# Reshaping a helical minibinder against BH2346

The target was the BH2346 protein from Bacillaceae: MDYSSKISSLTSEINQLNSVIREVSRNREELAHARYKLLNKKGDLASDARWIHEPENGHDQSRGVISSEHDDARNSIERAYADSPKQIQEMIDAIDQERNRLSREIDHKRASIASRRSRITALKAKQRLHDQKG

The starting design was a 68-residue minibinder: MPDESSSSRVERFKEKTDELIAALRAVLRILRRMSRSSSSSDSREARRKIMRKIKRLILQLELARSEI

A model of the two together, with the target as the first chain:
């Protein structure tokens, strides 16, 4: 009876599955960290965008406006950043979908490991019975 | 609370833009590393779409930054 060869093969497959789980888990955690940073930057950008639209100090708006309020930099900032919070949120949502896919991959491989462990237990029991008869 | 000059606020906005670009590039590095791994075609396509969006946003931010 060659139960030991089959047990060795299953053990090797479990080791490979565990190695993949570790890699996928690391990727999932790094995406979570990057998502957190993006969420913080989305909030920072919203705060800064309010500054761009702040009214001039509430005093005489008709005076001195020509030089300061022909400010092309403010217009350029406003145009460039108008959709940034939405684009960042769409990226965060897509990252969350990818994290969910990685979690499902991990769950699937853990189930495969559990199945292989049960088979090893059964084969070891058969080996003991075989050895007792000897 | 000190009143900031427009020049000082523009400089802070540039700094925040640089930080955002750096965060976006960090996400790109993770996604590129993951793309070397074997995975389903749906997962690869989703990652490619995210990466294209990130690259486009980085270019937009770099252009905006250069104009201020």

The site was mostly helical, with nonpolar target residues such as L38, L45, W51, I77, Y81, I88 and M91 lying among charged ones such as E30, K41, D48 and E98. Two binder helices covered it, the first running from near target W51 to target N27, the second returning past target E98 and Q87.

All structures and binding outcomes here came from computation, and none was measured. Each trial made three substitutions in the incumbent, the best design so far. Residues belong to the binder unless assigned to the target.

## The middle of the first helix

Trial 1 introduced K16E, E19F and A23K. K16 had grazed target D48, E19 had formed a salt bridge with target K41, and A23 had rested against that lysine. The result was a large predicted loss, with no reliable binding pose. Removing the bridge and placing like charges near both target residues may have contributed.

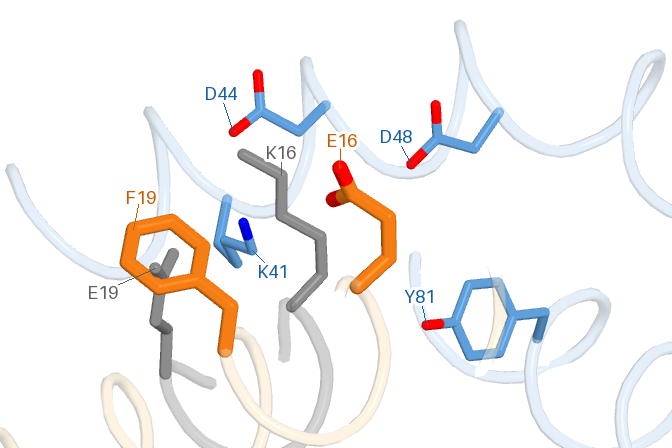
K16E and E19F near target K41, D44 and D48, with old side chains gray, new ones orange and target residues blue. These views use one predicted model apiece and draw its polar contacts as dashes; the discussion ignores those that don't recur across predictions.

Trial 2 combined A23K, beside target K41, with A46V and R47Y. A46 had brushed target R101, while R47 had no stable partner. The set was computed to be unfavorable. V46 met target E98 and Y47 met target L31 and E98, but K23 lay against target K41, a plausible source of repulsion.

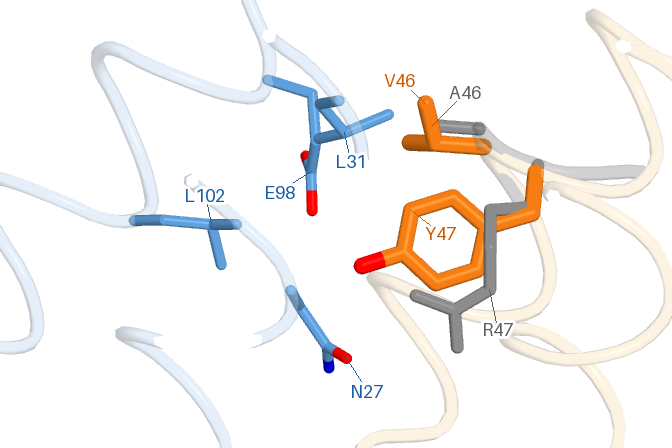
R47Y and A46V near target L31 and E98, with the old binder overlaid on the new pose.

Trial 3 made E19S, L24F and V27Q. E19 had paired with target K41, L24 had skimmed target L38 and M91, and V27 had nestled against target A34 and L38. The calculation strongly disfavored this design and could not place it with confidence. A missing salt bridge, extra bulk or an amide in a nonpolar patch could each have been responsible.

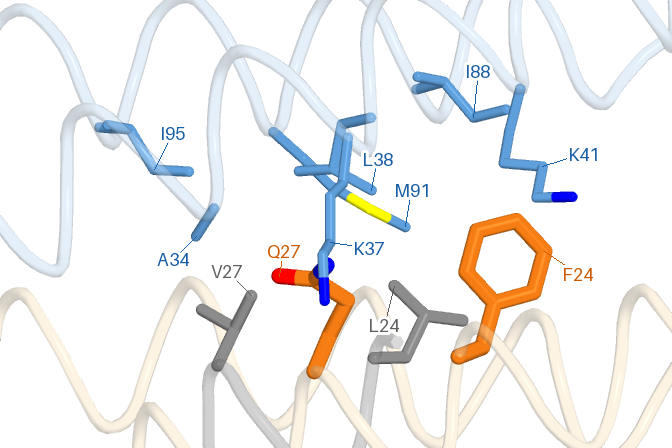
V27Q and L24F near target A34, L38, M91 and I95.

## The aromatic patch and its neighbors

Trial 4 brought M1G, S6D and R9L. M1 had no lasting contact, S6 had grazed target R74, and R9 had lain against target W51. This was a predicted gain. G1 stayed free, D6 hydrogen-bonded to target H70, and L9 reached both target W51 and I77. Leucine probably suited that hydrophobic pair better than a charged arginine, though its contribution was not isolated. All three substitutions were carried forward.

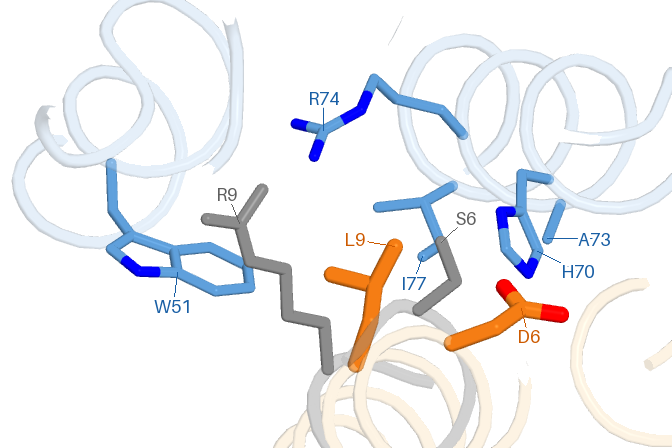
R9L and S6D near target W51, H70 and I77, with the old binder overlaid on the new pose.

Trial 5 tested L9F, A46L and Q60E. L9 had contacted target W51 and I77, A46 had brushed target E98, and Q60 had hydrogen-bonded to target Q87. The variant was far inferior by the score. F9 traded target I77 for R74, L46 lay against target Q97 and E98, and E60 lost the hydrogen bond. The ring may have fitted less well than leucine.

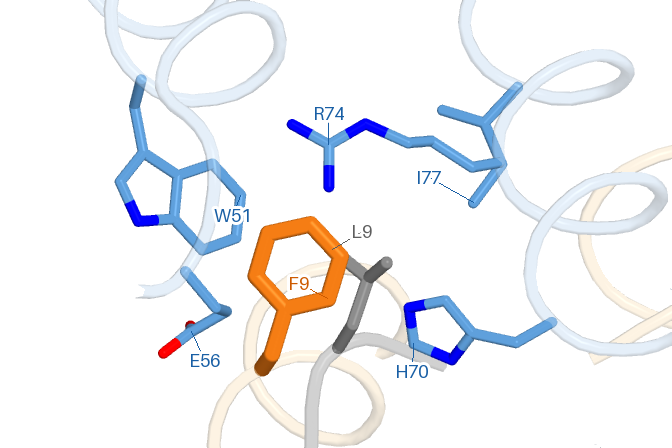
L9F near target W51, R74 and I77.

Trial 6 made S5K, K16Y and K53Q. S5 had skimmed target H59, K16 had leaned on target D48, and K53 on target M91. The combination was predicted to be helpful, and the pose shifted. Y16 spread over target D44, L45 and D48, hydrogen-bonding to the last. K5 sat near the like charge of target R74, and Q53 made only light contact. Tyrosine, offering both a ring and a hydroxyl, seemed the likeliest contributor. This became the incumbent.

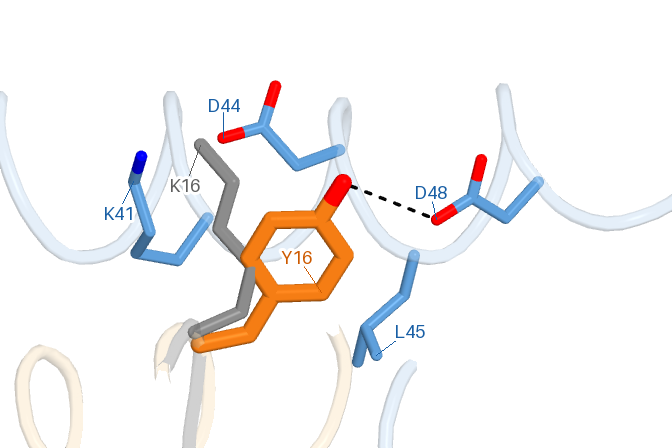
K16Y near target D44, L45 and D48, with the old binder overlaid on the new pose.

## Where both helices met the target

Trial 7 introduced L20I, A46R and E67A. L20 had touched target L38, K41 and I88, A46 had grazed target R101, and E67 had made a backbone hydrogen bond with target S76. The calculation favored the set, and it was retained. I20 kept target K41 and I88, while A67 lost the bond. R46 formed a salt bridge with target E98, despite the nearby positive R101. Farther away, K5 gained hydrogen bonds to the backbone of target W51 and I52. Either new polar anchor could have helped.

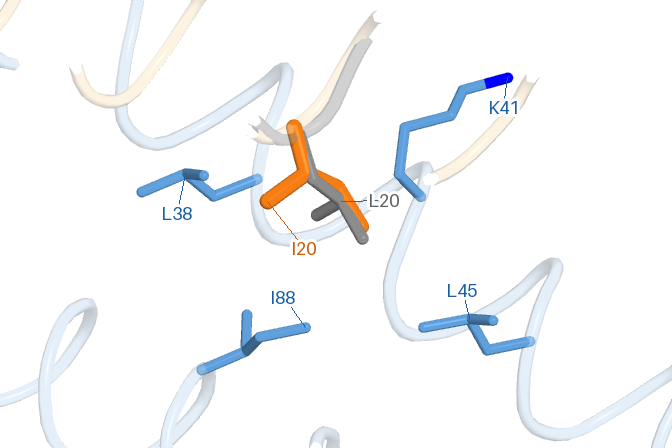
L20I near target L38, K41 and I88.

Trial 8 tried G1R, I30V and L57I. G1 had brushed target E56, I30 had rested on target E30 and L31, and L57 on target Q87 and I88. The changes were predicted to be harmless, and the incumbent stayed. R1 found no partner, V30 added target N27, and I57 exchanged target I88 for M91. Similar aliphatic side chains apparently did similar work.

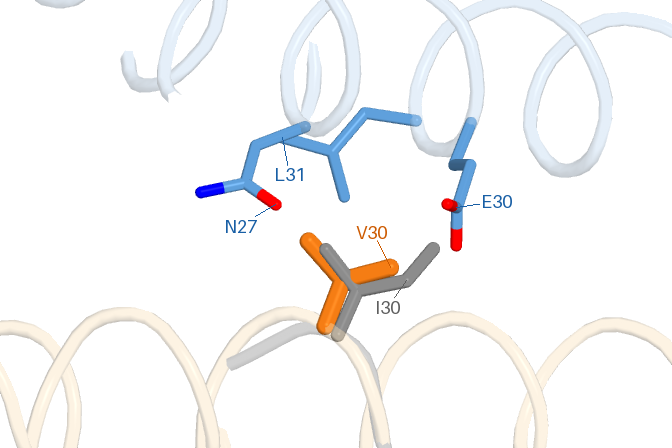
I30V near target N27, E30 and L31.

Trial 9 combined P2L, R12Y and V27L. P2 had skimmed target E56 and R74, R12 had bridged to target D48 and lain on W51, and V27 had touched target I95. A large predicted loss followed. L2 was unengaged, Y12 replaced the salt bridge with a hydrogen bond, and L27 added target A34. K5 also lost backbone bonds. Weaker polar anchoring or crowding at position 27 may explain the result.

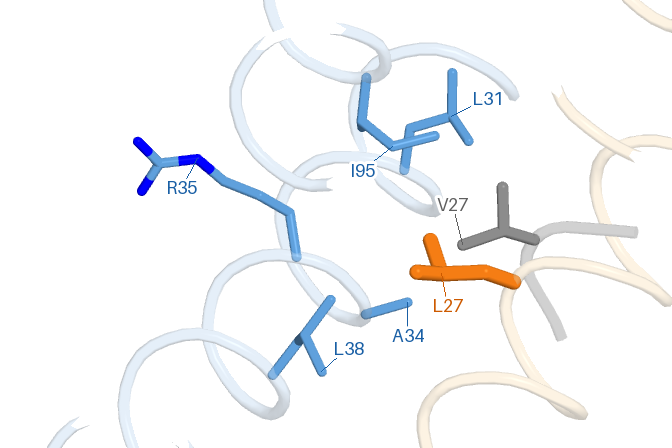
V27L near target A34 and I95.

## The amino-terminal end of the interface

Trial 10 made K5Q, D6S and F13Y. K5 had hydrogen-bonded to the backbone of target W51, I52 and E54. D6 had paired with target R74, and F13 had contacted target L45, A80 and Y81. The set was computed to be neutral and was not kept. Q5 and S6 gave up those polar links, but Y13 hydrogen-bonded to the backbone of target L45 and A49, perhaps compensating.

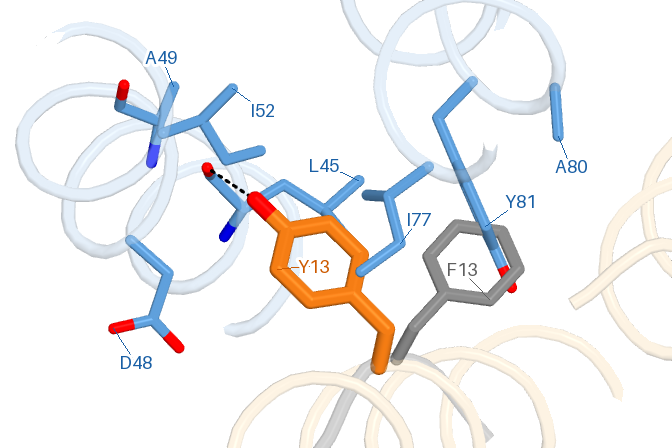
F13Y near target L45, A49 and Y81.

Trial 11 applied K5R, Y16K and I30T. K5 had held the target backbone around I52, Y16 had covered target D44, L45, D48 and Y81, and I30 had touched target E30 and L31. This was computed to be strongly unfavorable, and the pose moved. R5 bridged to target E56 instead, K16 made only glancing contacts, and T30 kept its neighbors. Losing the tyrosine's broad footprint along with the backbone bonds was a likely cause.

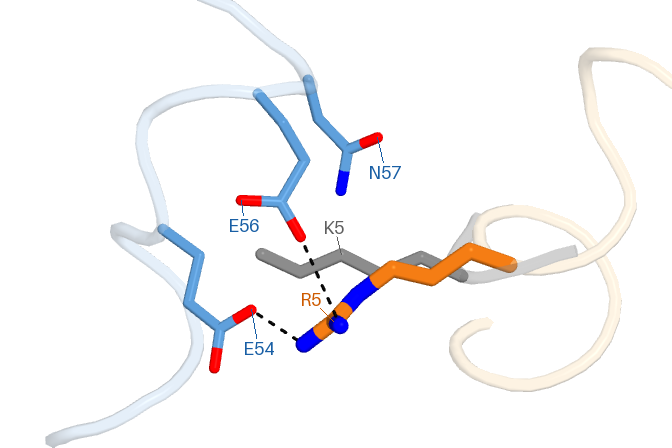
K5R near target E54 and E56, with the old binder overlaid on the new pose.

Trial 12 tested P2E, E19D and S37N. P2 had lightly touched target E56 and R74, E19 had paired with target K41, and S37 had grazed target E23. The calculation was indifferent, so the incumbent remained. E2 bridged to target R74, D19 preserved the K41 pairing, and N37 hydrogen-bonded to target E23. The added bonds may have offered little over bonds to water.

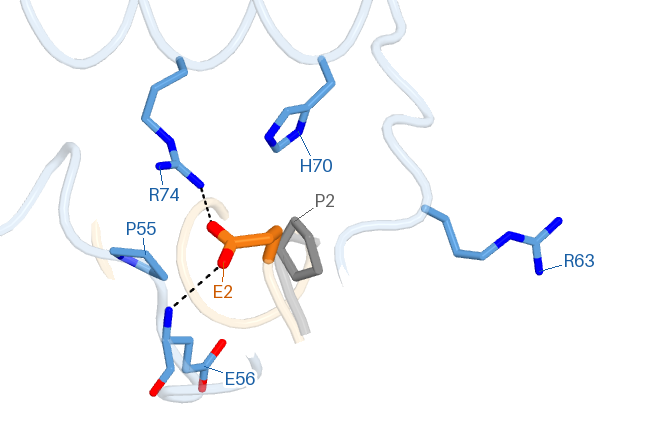
P2E near target E56, H70 and R74.

Trial 13 introduced L9Y, A23M and R47K. L9 had sat among target W51, I52, I77 and Y81, A23 had touched target L38, and R47 had bridged to target E98. The design was inferior by the score. M23 added target K37 and K47 kept the bridge. Y9 bonded to the backbone of target W51 but left I77, while K5 lost backbone bonds. As with phenylalanine, a ring at position 9 may have fitted poorly.

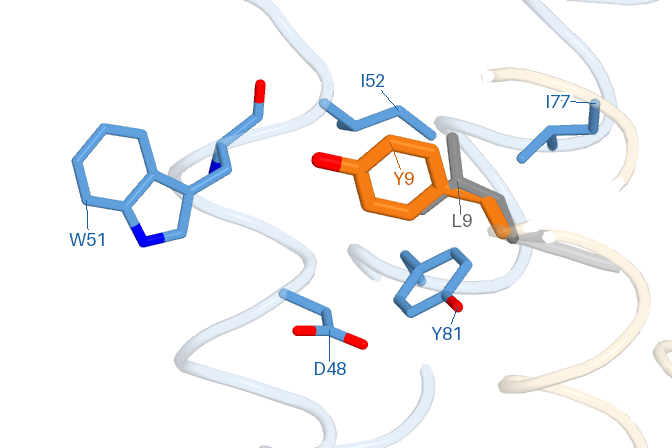
L9Y near target W51, I52, I77 and Y81.

Trial 14 made K5W, F13W and I20W. K5 had bonded to the target backbone, F13 had lain against target L45, A80 and Y81, and I20 against target K41 and I88. These were predicted to be very harmful. In a shifted pose, W5 had no stable partner, W13 moved to target W51 and I77, and W20 added target L45 and Y81. D6 lost its bridge to target R74. The bulky rings probably displaced the helix.

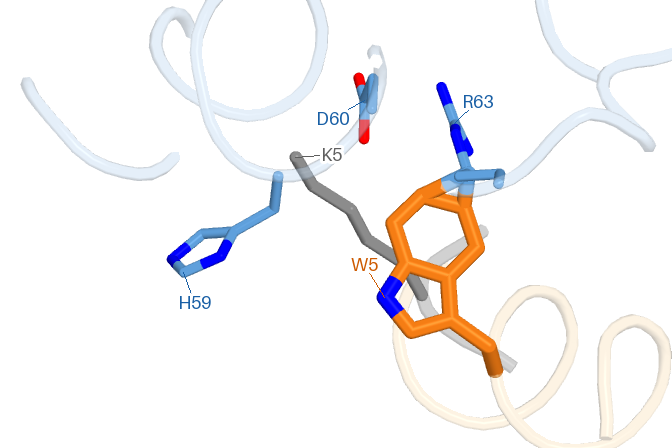
K5W near target H59, D60 and R63, with the old binder overlaid on the new pose.

## The helical turn and the flanks

Trial 15 brought D3T, I30Y and Q53F. D3 had brushed target H70, I30 had contacted target E30 and L31, and Q53 had touched target M91. There was no clear predicted gain or loss, and nothing was adopted. T3 hydrogen-bonded to target E56, Y30 bonded to target E98 and reached L102, and F53 spread over target Q87, E90 and M91. M34 lost target N27 and L102, so Y30 may simply have taken over its role.

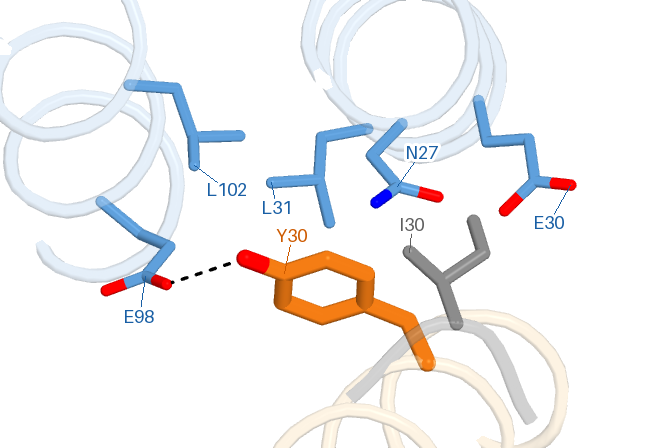
I30Y near target N27, L31, E98 and L102.

Trial 16 combined I30T, R32E and Q60F. I30 had rested on target E30 and L31, R32 had been free, and Q60 had bonded to target Q87. The variant was level with the incumbent by the score and was set aside. T30 hydrogen-bonded to target E30, E32 stayed free, and F60 lay against target D83 and S84. This suggested that I30T was not the main problem in trial 11.

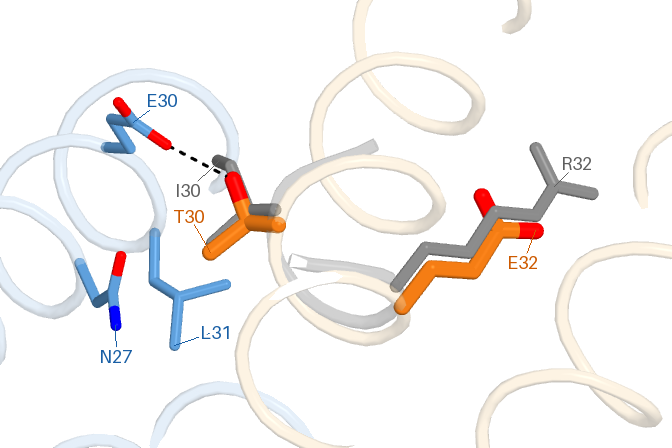
I30T and R32E near target N27, E30 and L31.

Trial 17 tried R47Y, I50Y and L57F. R47 had paired with target E98, I50 had skimmed target M91, A94 and E98, and L57 had touched target Q87 and I88. The set was predicted to be harmless but was not retained. Y47 hydrogen-bonded to target E98, Y50 remained loosely engaged, and F57 added target M91. This face apparently had room for rings.

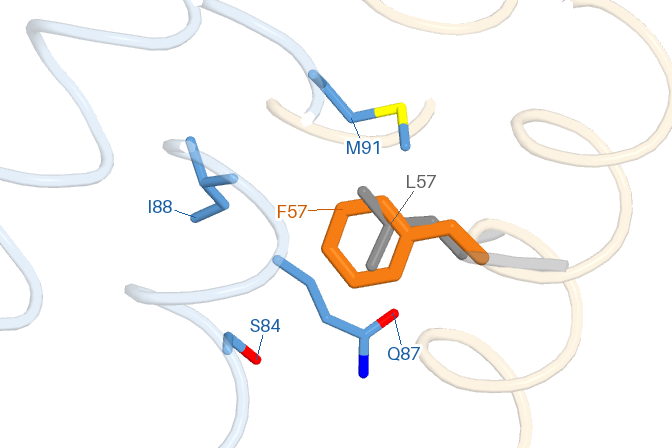
L57F near target Q87, I88 and M91.

Trial 18 made P2R, L24I and I50V. P2 had grazed target E56 and R74, L24 had contacted target L38, and I50 had lightly touched the area around target A94. The outcome was computed to be neutral, leaving the incumbent in place. I24 kept target L38 and V50 settled against target A94. R2 bridged to target D71 but approached the positive R74, effects that may have canceled.

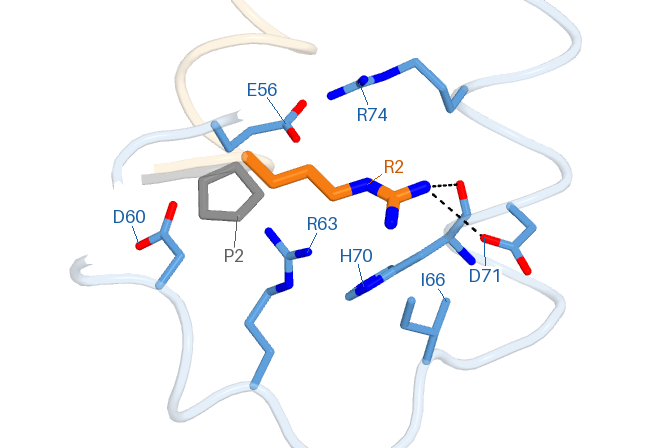
P2R near target H70, D71 and R74.

Trial 19 introduced K5V, I30W and R46W. K5 had bonded to the target backbone, I30 had touched target E30 and L31, and R46 had bridged to target E98. The calculation strongly disfavored the variant, whose pose shifted. V5 was unengaged, W30 kept only target E30, and W46 lay against target L31, A94, I95 and E98. That new packing apparently could not make up for losing polar anchors on both helices.

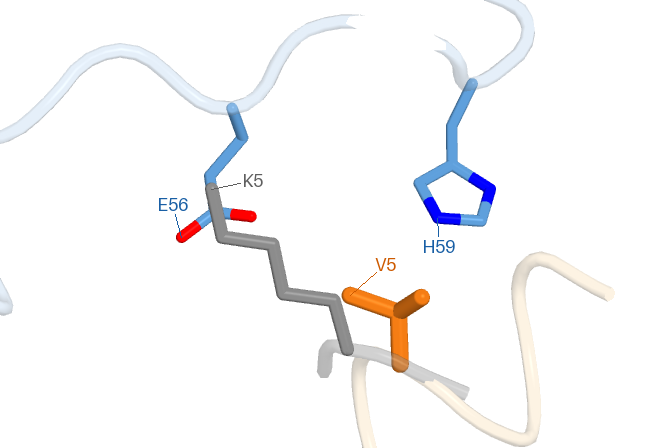
K5V near target E56 and H59, with the old binder overlaid on the new pose.

## What the target asked of a binder

The best design came from trial 7 and carried M1G, S5K, S6D, R9L, K16Y, L20I, A46R, K53Q and E67A. It was far superior to the start by the score, with a confidently predicted interface.

Its sequence was: GPDEKDSSLVERFKEYTDEIIAALRAVLRILRRMSRSSSSSDSRERRRKIMRQIKRLILQLELARSAI

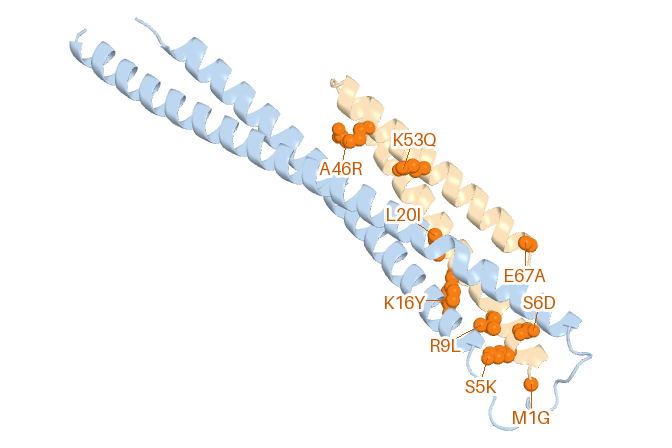
The final complex, with the target pale blue, the binder pale orange and side chains that differ from the start as orange spheres.

Since no substitution was tested alone, the lessons rested on patterns across trials. The predictions favored a closely fitted first helix: leucine at 9 against target W51 and I77, phenylalanine or tyrosine at 13 beside target L45 and Y81, and tyrosine at 16 over target L45 and D48. They favored compact nonpolar residues farther along, namely I20, A23, leucine or isoleucine at 24, and V27.

Around this core, the predictions favored R12 facing target D48, an acid at 19 facing target K41, and R46 facing target E98. K5 and D6 anchored the amino-terminal end, although glutamine and serine were tolerated there alongside Y13. Positions 30, 50, 53 and 57 accepted varied side chains without a predicted gain.

The designs disfavored by the calculation pointed to what to avoid: rings at 9, charges at 16, larger residues at 23 or 27, hydrophobic replacements at 5 or 46, and several tryptophans at once. Extra contacts alone were a poor guide, and the predictions favored side chains that fitted while leaving their neighbors' polar bonds intact.